# Binder design against a Fis family transcriptional regulator

The target was a Fis family transcriptional regulator from Cyanophyceae.

Target sequence: MEPVTITTAAVLGFIFTKSSETLIQKATEAVLNKIKQLRDNIIKPRLQKYKKAQDEIEKFDQGSEADLKVLETYLDLEMIEDKKFAEQVQSLANEINKEFEKQGQGSNVMNVYGGKAYQQNQNQGKIYNADTITIHEKP

Starting binder sequence: SLKKKDKKELKIIFKKMLKRLLKLAKKYGKKNGGSSKEAKKEIKKLLKEVDKIDPKKIAKKIRKFLKKYNFTSALRLFERLMILEQ

All structures and binding effects described here were predicted by computer, and none was measured.

## Trial 1: Ile12 to Pro, Ile13 to Val, Lys23 to Tyr, Leu77 to Met

In binder helix 1, Ile12 grazed target Tyr50, Ile13 rested against target Tyr50 and Leu77, and Lys23 hydrogen-bonded to the backbone of target Glu81. The binder's own Leu77, in helix 4, lay against target Thr73, Asp76 and Leu77.

Predicted binding was greatly weakened relative to the starting design, which remained the incumbent, or best design so far. The variant could not be placed reliably on the target. Proline may have disrupted helix 1, but its effect was not separated from the others.

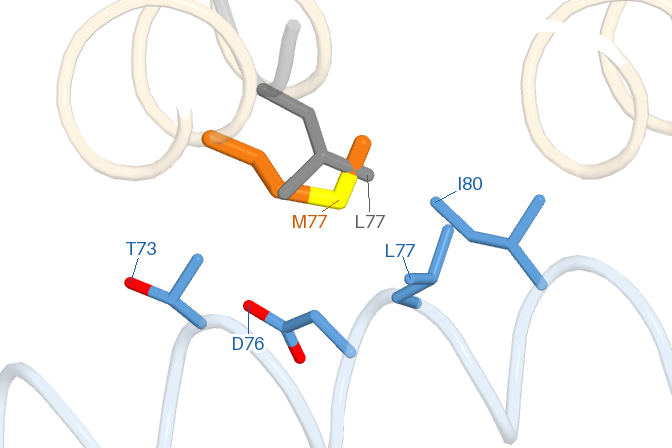
Binder Leu77 to Met, with the old side chain gray, the new one orange, and target Thr73, Asp76, Leu77 and Ile80 blue. Here and below, any dashes link polar atoms that lie close in one sampled model; the text counts only contacts that most of the models share.

## Trial 2: Lys19 to Tyr, Leu77 to Ala, Leu81 to Phe, Glu85 to Asp

Binder Lys19, in helix 1, had no steady partner. In helix 4, Leu77 and Leu81 shared target Thr73 and Leu77, while target Tyr74 touched binder Leu81 and hydrogen-bonded to binder Glu85.

These replacements rendered the binder far less potent in predicted binding, and the incumbent stayed. No dependable binding geometry emerged. Alanine may have left a gap, phenylalanine may have crowded its neighbors, and the shorter aspartate may have missed target Tyr74.

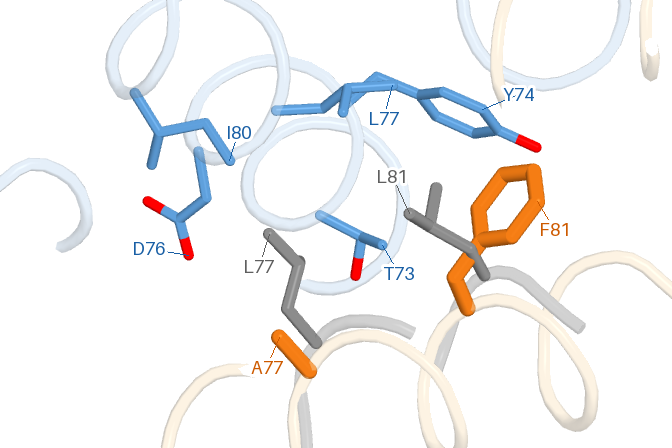
Overlay of binder Leu77 to Ala and Leu81 to Phe beside target Thr73, Tyr74 and Leu77.

## Trial 3: Lys19 to Ile, Leu77 to Tyr, Leu81 to Lys, Glu85 to Asp

The same binder positions changed: the unengaged Lys19, the two leucines over target Thr73 and Leu77, and Glu85 beside target Tyr74.

Taken together, the replacements appeared to disfavor modelled binding strongly and were dropped. The complex was too uncertain to assign contacts. Putting a charged lysine where leucine had been packed was one plausible cost.

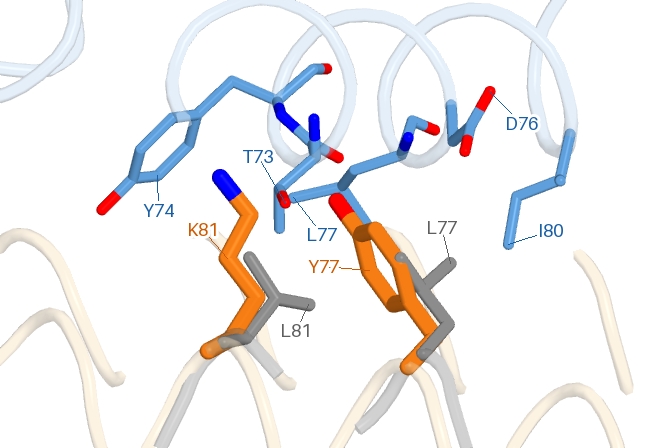
Overlay of binder Leu77 to Tyr and Leu81 to Lys beside target Thr73, Tyr74 and Leu77.

## Trial 4: Glu85 to Gln

Binder Glu85, near the end of helix 4, formed a hydrogen bond with target Tyr74.

Once glutamine was introduced, the predicted interaction strengthened, and the variant became the incumbent. Gln85 kept the hydrogen bond and also leaned on target Lys52. Binder Glu9 gained a hydrogen bond to target Tyr74, while binder Leu77 lost contact with target Thr73. A neutral amide probably cost less to withdraw from water than a carboxylate, and may have let the acidic Glu9 share the tyrosine.

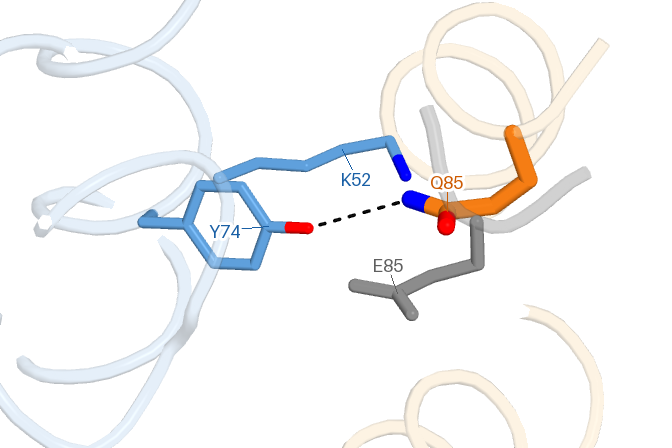
Binder Glu85 to Gln with target Lys52 and Tyr74.

## Trial 5: Arg20 to Tyr

Binder Arg20, in helix 1, touched target Ile80, Glu81 and Asp82, forming a salt bridge with the last. It also hydrogen-bonded to the target backbone at Glu78 and Ile80, and sat near the positive target Arg46.

Predicted binding by the Tyr20 variant surpassed that of the incumbent, and the replacement was carried forward. Tyr20 contacted only target Ile80, but binder Lys16 gained packing against target Glu78 and Glu81 and a salt bridge to the latter. A ring on a hydrophobic side chain, relief of charge repulsion and a better-placed Lys16 may together have outweighed the lost polar bonds.

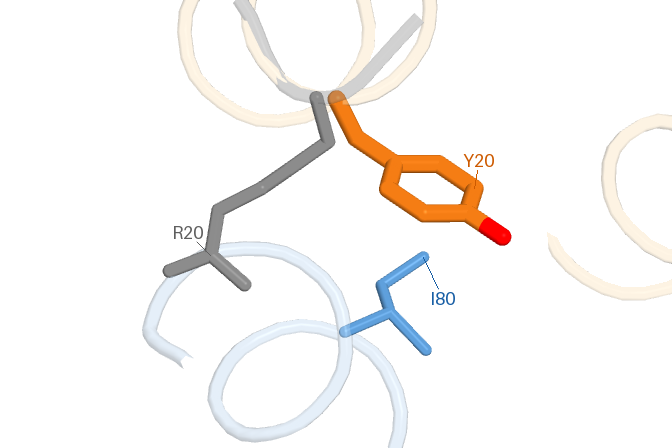
Overlay of binder Arg20 to Tyr beside target Ile80.

## Trial 6: Lys5 to Glu, Tyr20 to Ser, Leu77 to Glu, Leu81 to Glu

In binder helix 1, Lys5 brushed target Lys51 and Tyr20 covered target Ile80. Binder Leu77 met target Asp76 and Ile80, and binder Leu81 met target Thr73, Tyr74 and Leu77.

The prediction was for much weaker binding than the incumbent's, with no trustworthy arrangement of the chains, and the set was discarded. The helix 4 glutamates likely sacrificed hydrophobic packing while bringing negative charge toward an already acidic target helix.

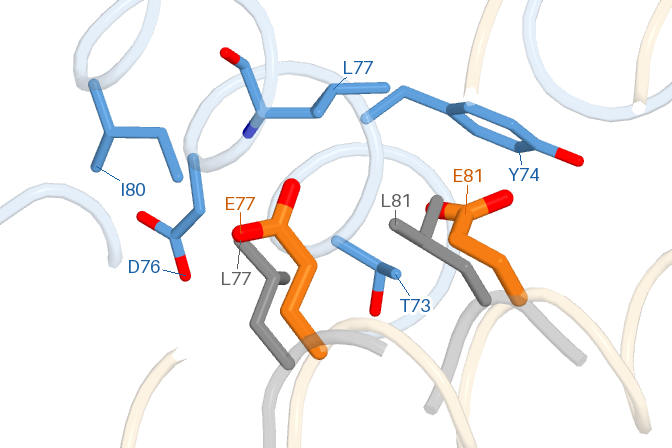
Overlay of binder Leu77 to Glu and Leu81 to Glu beside target Thr73, Tyr74, Asp76, Leu77 and Ile80.

## Trial 7: Ile13 to Val, Lys16 to Arg, Tyr20 to Phe, Leu84 to Met

Binder Ile13 touched target Tyr50 and Leu77, binder Lys16 paired with target Glu78 and Glu81, and binder Tyr20 met target Ile80. In helix 4, Leu84 nestled against target Val70, Thr73 and Tyr74, its backbone hydrogen-bonded to target Lys52.

The replacements made the binder much less potent in computed binding, so the incumbent stood. Most contacts survived, and there were additions, including a salt bridge from binder Asp6 to target Lys52. However, Met84 lacked the backbone hydrogen bond, and Arg16 lay near target Arg46 as well as Lys49. Either change could have contributed, though the contacts did not readily explain so large a loss.

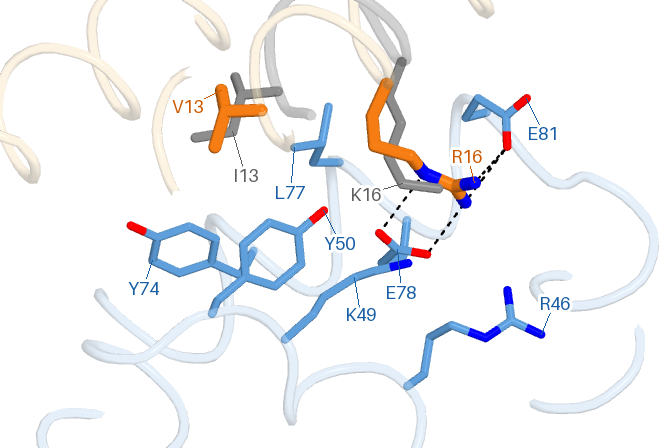
Binder Lys16 to Arg and Ile13 to Val with target Arg46, Lys49, Tyr50, Leu77, Glu78 and Glu81.

## Trial 8: Lys16 to Gly, Lys19 to Leu, Leu81 to Phe, Leu84 to Phe

Binder Lys16 bridged target Glu78 and Glu81, and binder Lys19 just reached the latter. Binder Leu81 and Leu84 both pressed against target Thr73 and Tyr74.

As a group, these replacements appeared to disfavor predicted binding heavily and were not kept. No reliable complex was obtained. Glycine, which cannot form those salt bridges, may also have loosened the helix, and the phenylalanines may have been too bulky.

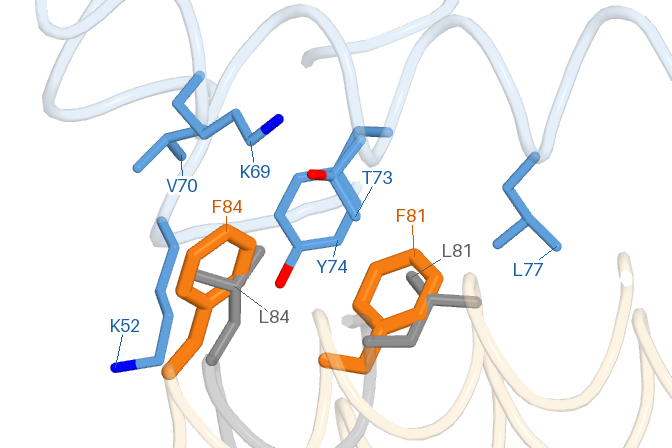
Binder Leu84 to Phe and Leu81 to Phe with target Lys52, Val70, Thr73, Tyr74 and Leu77.

## Trial 9: Lys19 to Arg

Binder Lys19 made only glancing contact with target Glu81.

With arginine introduced, the predicted interaction persisted essentially unaltered, and the incumbent was retained. Arg19 formed a salt bridge with target Glu81. It perhaps added little because water competes for surface charges and binder Lys16 already paired with that glutamate.

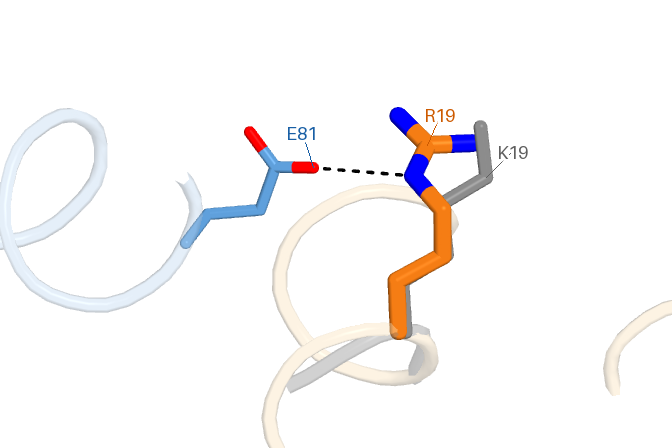
Binder Lys19 to Arg with target Glu81.

## Trial 10: Lys19 to Arg, Lys23 to Arg, Ile58 to Gln, Ile83 to Lys

Binder Lys19 skimmed target Glu81, whose backbone accepted a hydrogen bond from binder Lys23. Binder Ile58, in helix 3, and Ile83, in helix 4, had no lasting target contact.

Modelled binding by this variant exceeded that of the incumbent, and all four replacements were carried forward. Arg19 again paired with target Glu81. Arg23 hydrogen-bonded to the target backbone at both Ile80 and Glu81 and lay along target Lys83, while binder Leu77 regained target Thr73. Binder Gln58 and Lys83 stayed unengaged. Since Arg19 alone had changed little, Arg23, with its multiple hydrogen-bond donors, was a plausible contributor, but indirect or combined effects could not be excluded.

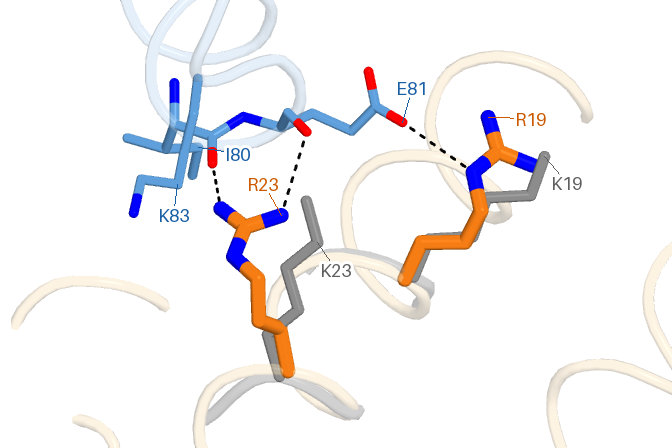
Binder Lys23 to Arg and Lys19 to Arg with target Ile80, Glu81 and Lys83.

## Trial 11: Ile12 to Lys

In the incumbent, binder Ile12 sat against target Lys49 and Tyr50.

Binding was predicted to weaken relative to the incumbent, so isoleucine stayed. Lys12 scarcely reached either residue, and binder Arg23 lost its contact with target Lys83. A flexible, positive side chain was probably a poorer cover for a tyrosine with a lysine next to it.

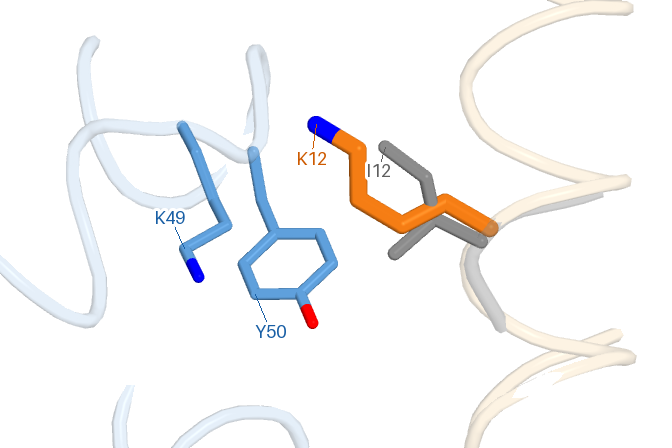
Binder Ile12 to Lys with target Lys49 and Tyr50.

## Trial 12: Leu77 to Ile

Binder Leu77 spanned target Thr73, Asp76, Leu77 and Ile80.

Isoleucine left the binder less potent in predicted binding and was rejected. It reached only target Asp76 and Ile80. Binder Arg80 lost its packing and hydrogen bond with target Thr73, and binder Arg23 parted from target Lys83. The two side chains are equal in size, so branching closer to the backbone likely spoiled the fit.

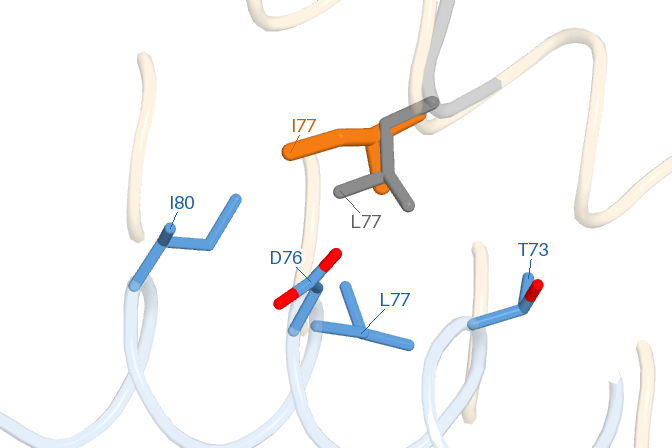
Binder Leu77 to Ile with target Thr73, Asp76, Leu77 and Ile80.

## Trial 13: Tyr20 to Phe

Binder Tyr20 rested on target Ile80.

Taken on its own, the replacement appeared neutral for predicted binding, and the incumbent kept tyrosine. Phe20 made the same contact, suggesting that the ring mattered more than its hydroxyl. This replacement alone was therefore unlikely to explain the loss in trial 7.

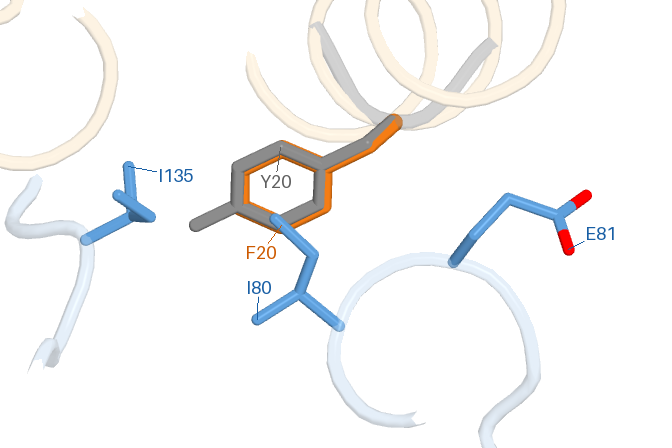
Overlay of binder Tyr20 to Phe beside target Ile80, Glu81 and Ile135.

## Trial 14: Leu84 to Val

Binder Leu84 contacted target Val70, Thr73 and Tyr74 and hydrogen-bonded through its backbone to target Lys52.

Once valine was in place, the computed interaction weakened, so leucine was retained. Val84 touched target Lys52, Thr73 and Tyr74, but lost target Val70 and the hydrogen bond. Binder Ile12, Arg23 and Leu77 also lost target Lys49, Lys83 and Thr73, respectively. Valine was probably too short to fill the site without shifting the binder.

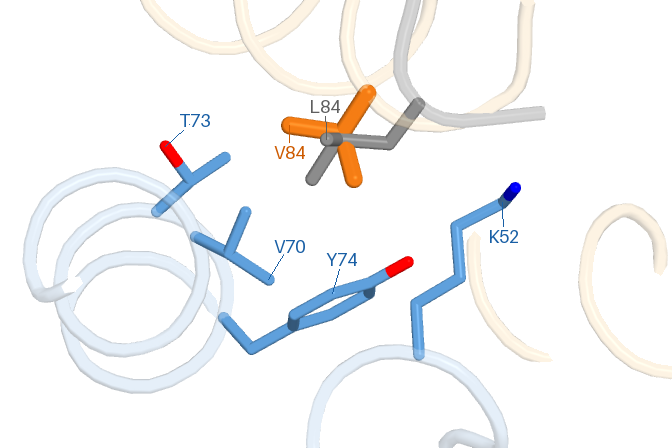
Binder Leu84 to Val with target Lys52, Val70, Thr73 and Tyr74.

## Trial 15: Met17 to Gln

Binder Met17, in helix 1, only brushed target Leu77.

Predicted binding by the Gln17 variant trailed that of the incumbent, which stayed. Glutamine made similarly faint contact, yet binder Ile12, Arg23 and Leu77 lost the same contacts as in trial 14. The local contact did not explain this; methionine may have supported the hydrophobic packing that positioned the binder's helices.

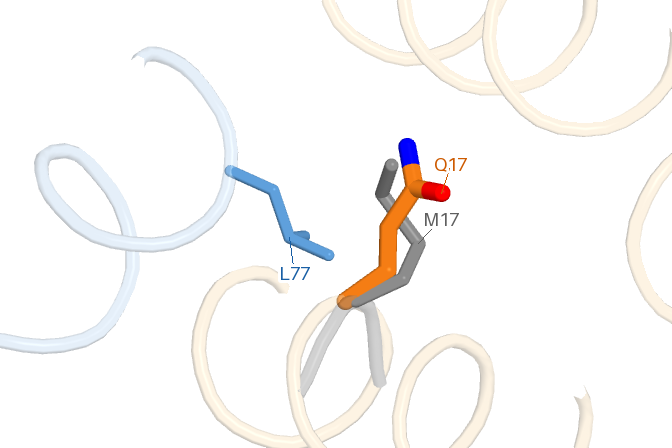
Binder Met17 to Gln with target Leu77.

## Trial 16: Ile13 to Met

Binder Ile13 lay against target Tyr50 and Leu77.

Modelled binding was weaker than the incumbent's, and the replacement was dropped. Met13 kept both partners, but binder Ile12 lost target Lys49 and binder Leu84 lost target Val70. The longer, more flexible side chain may have altered how both helices were seated.

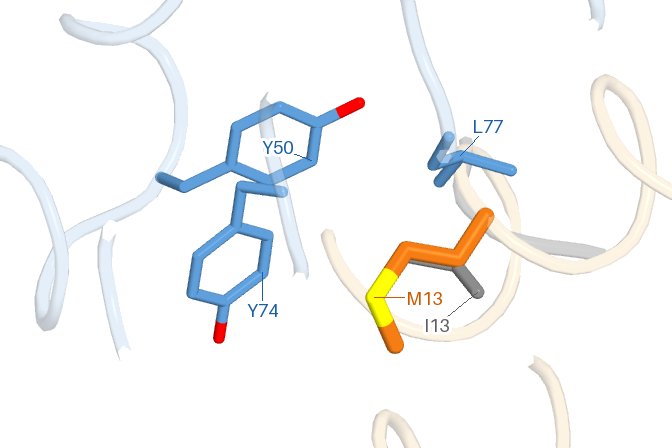
Binder Ile13 to Met with target Tyr50, Tyr74 and Leu77.

## Trial 17: Arg23 to Pro

Binder Arg23 hydrogen-bonded to the backbone of target Ile80 and Glu81 and touched target Lys83.

Proline rendered the binder less potent in predicted binding, and arginine stayed. Pro23 had no steady target contact. The missing hydrogen bonds were a likely cause, possibly compounded by distortion of helix 1.

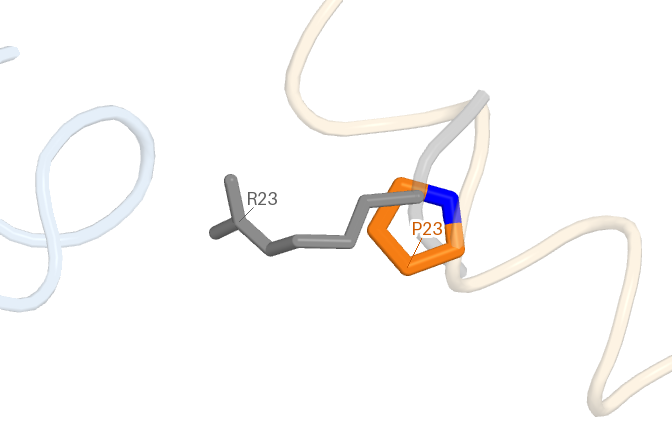
Overlay of binder Arg23 to Pro, with no target residue near enough to draw.

## Trial 18: Ile13 to Asp, Lys16 to Arg, Tyr20 to Gln, Arg80 to Trp

Binder Ile13 met target Tyr50 and Leu77, binder Lys16 bridged target Glu78 and Glu81, and binder Tyr20 covered target Ile80. Binder Arg80, in helix 4, formed salt bridges with target Glu72 and Asp76 and a hydrogen bond with target Thr73.

Together, the replacements appeared to disfavor computed binding severely, and the incumbent remained. The variant's position on the target was unresolved. Aspartate on a hydrophobic patch and the removal of Arg80's charge were plausible causes, though neither was tested alone.

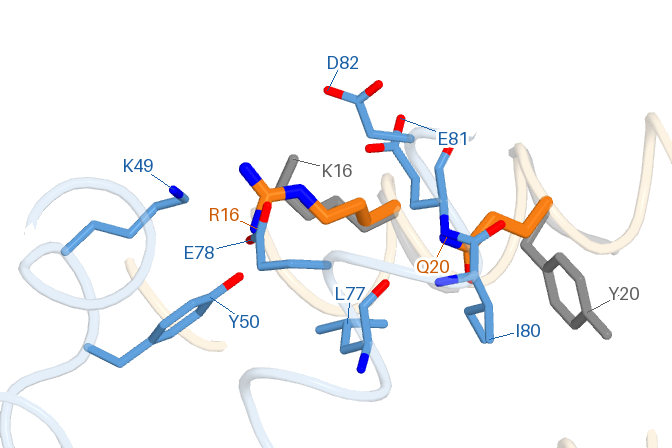
Overlay of binder Lys16 to Arg and Tyr20 to Gln beside target Lys49, Leu77, Glu78, Ile80 and Glu81.

## The resulting design and the target's preferences

The best design came from trial 10 and was predicted to bind far better than the start, with a confidently modelled interface. It carried Lys19 to Arg, Arg20 to Tyr, Lys23 to Arg, Ile58 to Gln, Ile83 to Lys and Glu85 to Gln.

Final binder sequence: SLKKKDKKELKIIFKKMLRYLLRLAKKYGKKNGGSSKEAKKEIKKLLKEVDKIDPKKQAKKIRKFLKKYNFTSALRLFERLMKLQQ

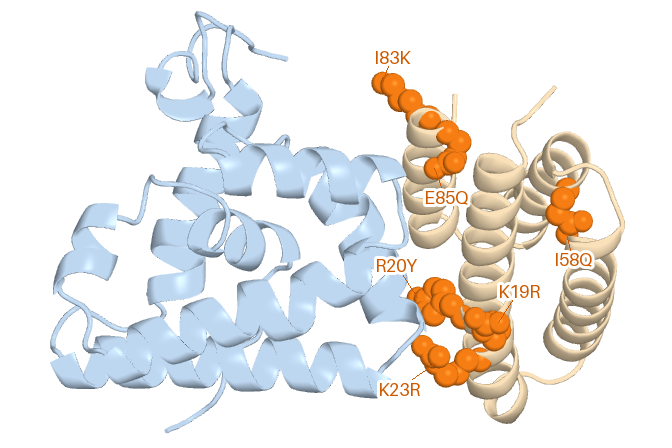
The whole final complex, with the target pale blue, the binder pale orange and side chains that differ from the start as orange spheres.

The predictions favored a closely fitted hydrophobic center, with binder helices 1 and 4 covering target Tyr50, Val70, Thr73, Tyr74, Leu77 and Ile80. On the binder, that meant isoleucine at 12 and 13, methionine at 17, an aromatic ring at 20, and leucine at 77, 81 and 84, although Leu81 was never changed alone.

Around that center they favored polar partners: a neutral Gln85 and Glu9 for target Tyr74, Lys16 for target Glu78 and Glu81, Arg80 for target Glu72 and Asp76, and Arg23 for the target backbone at Ile80 and Glu81. Of these binder positions, only 23 and 85 were tested singly. Arg19's extra salt bridge did little by itself.

The predictions argued against proline in helix 1 and against charged or polar replacements for the binder's aliphatic contact residues. Even modest changes of shape at binder positions 13, 77 and 84 lowered expected binding, so hydrophobic character alone appeared insufficient there.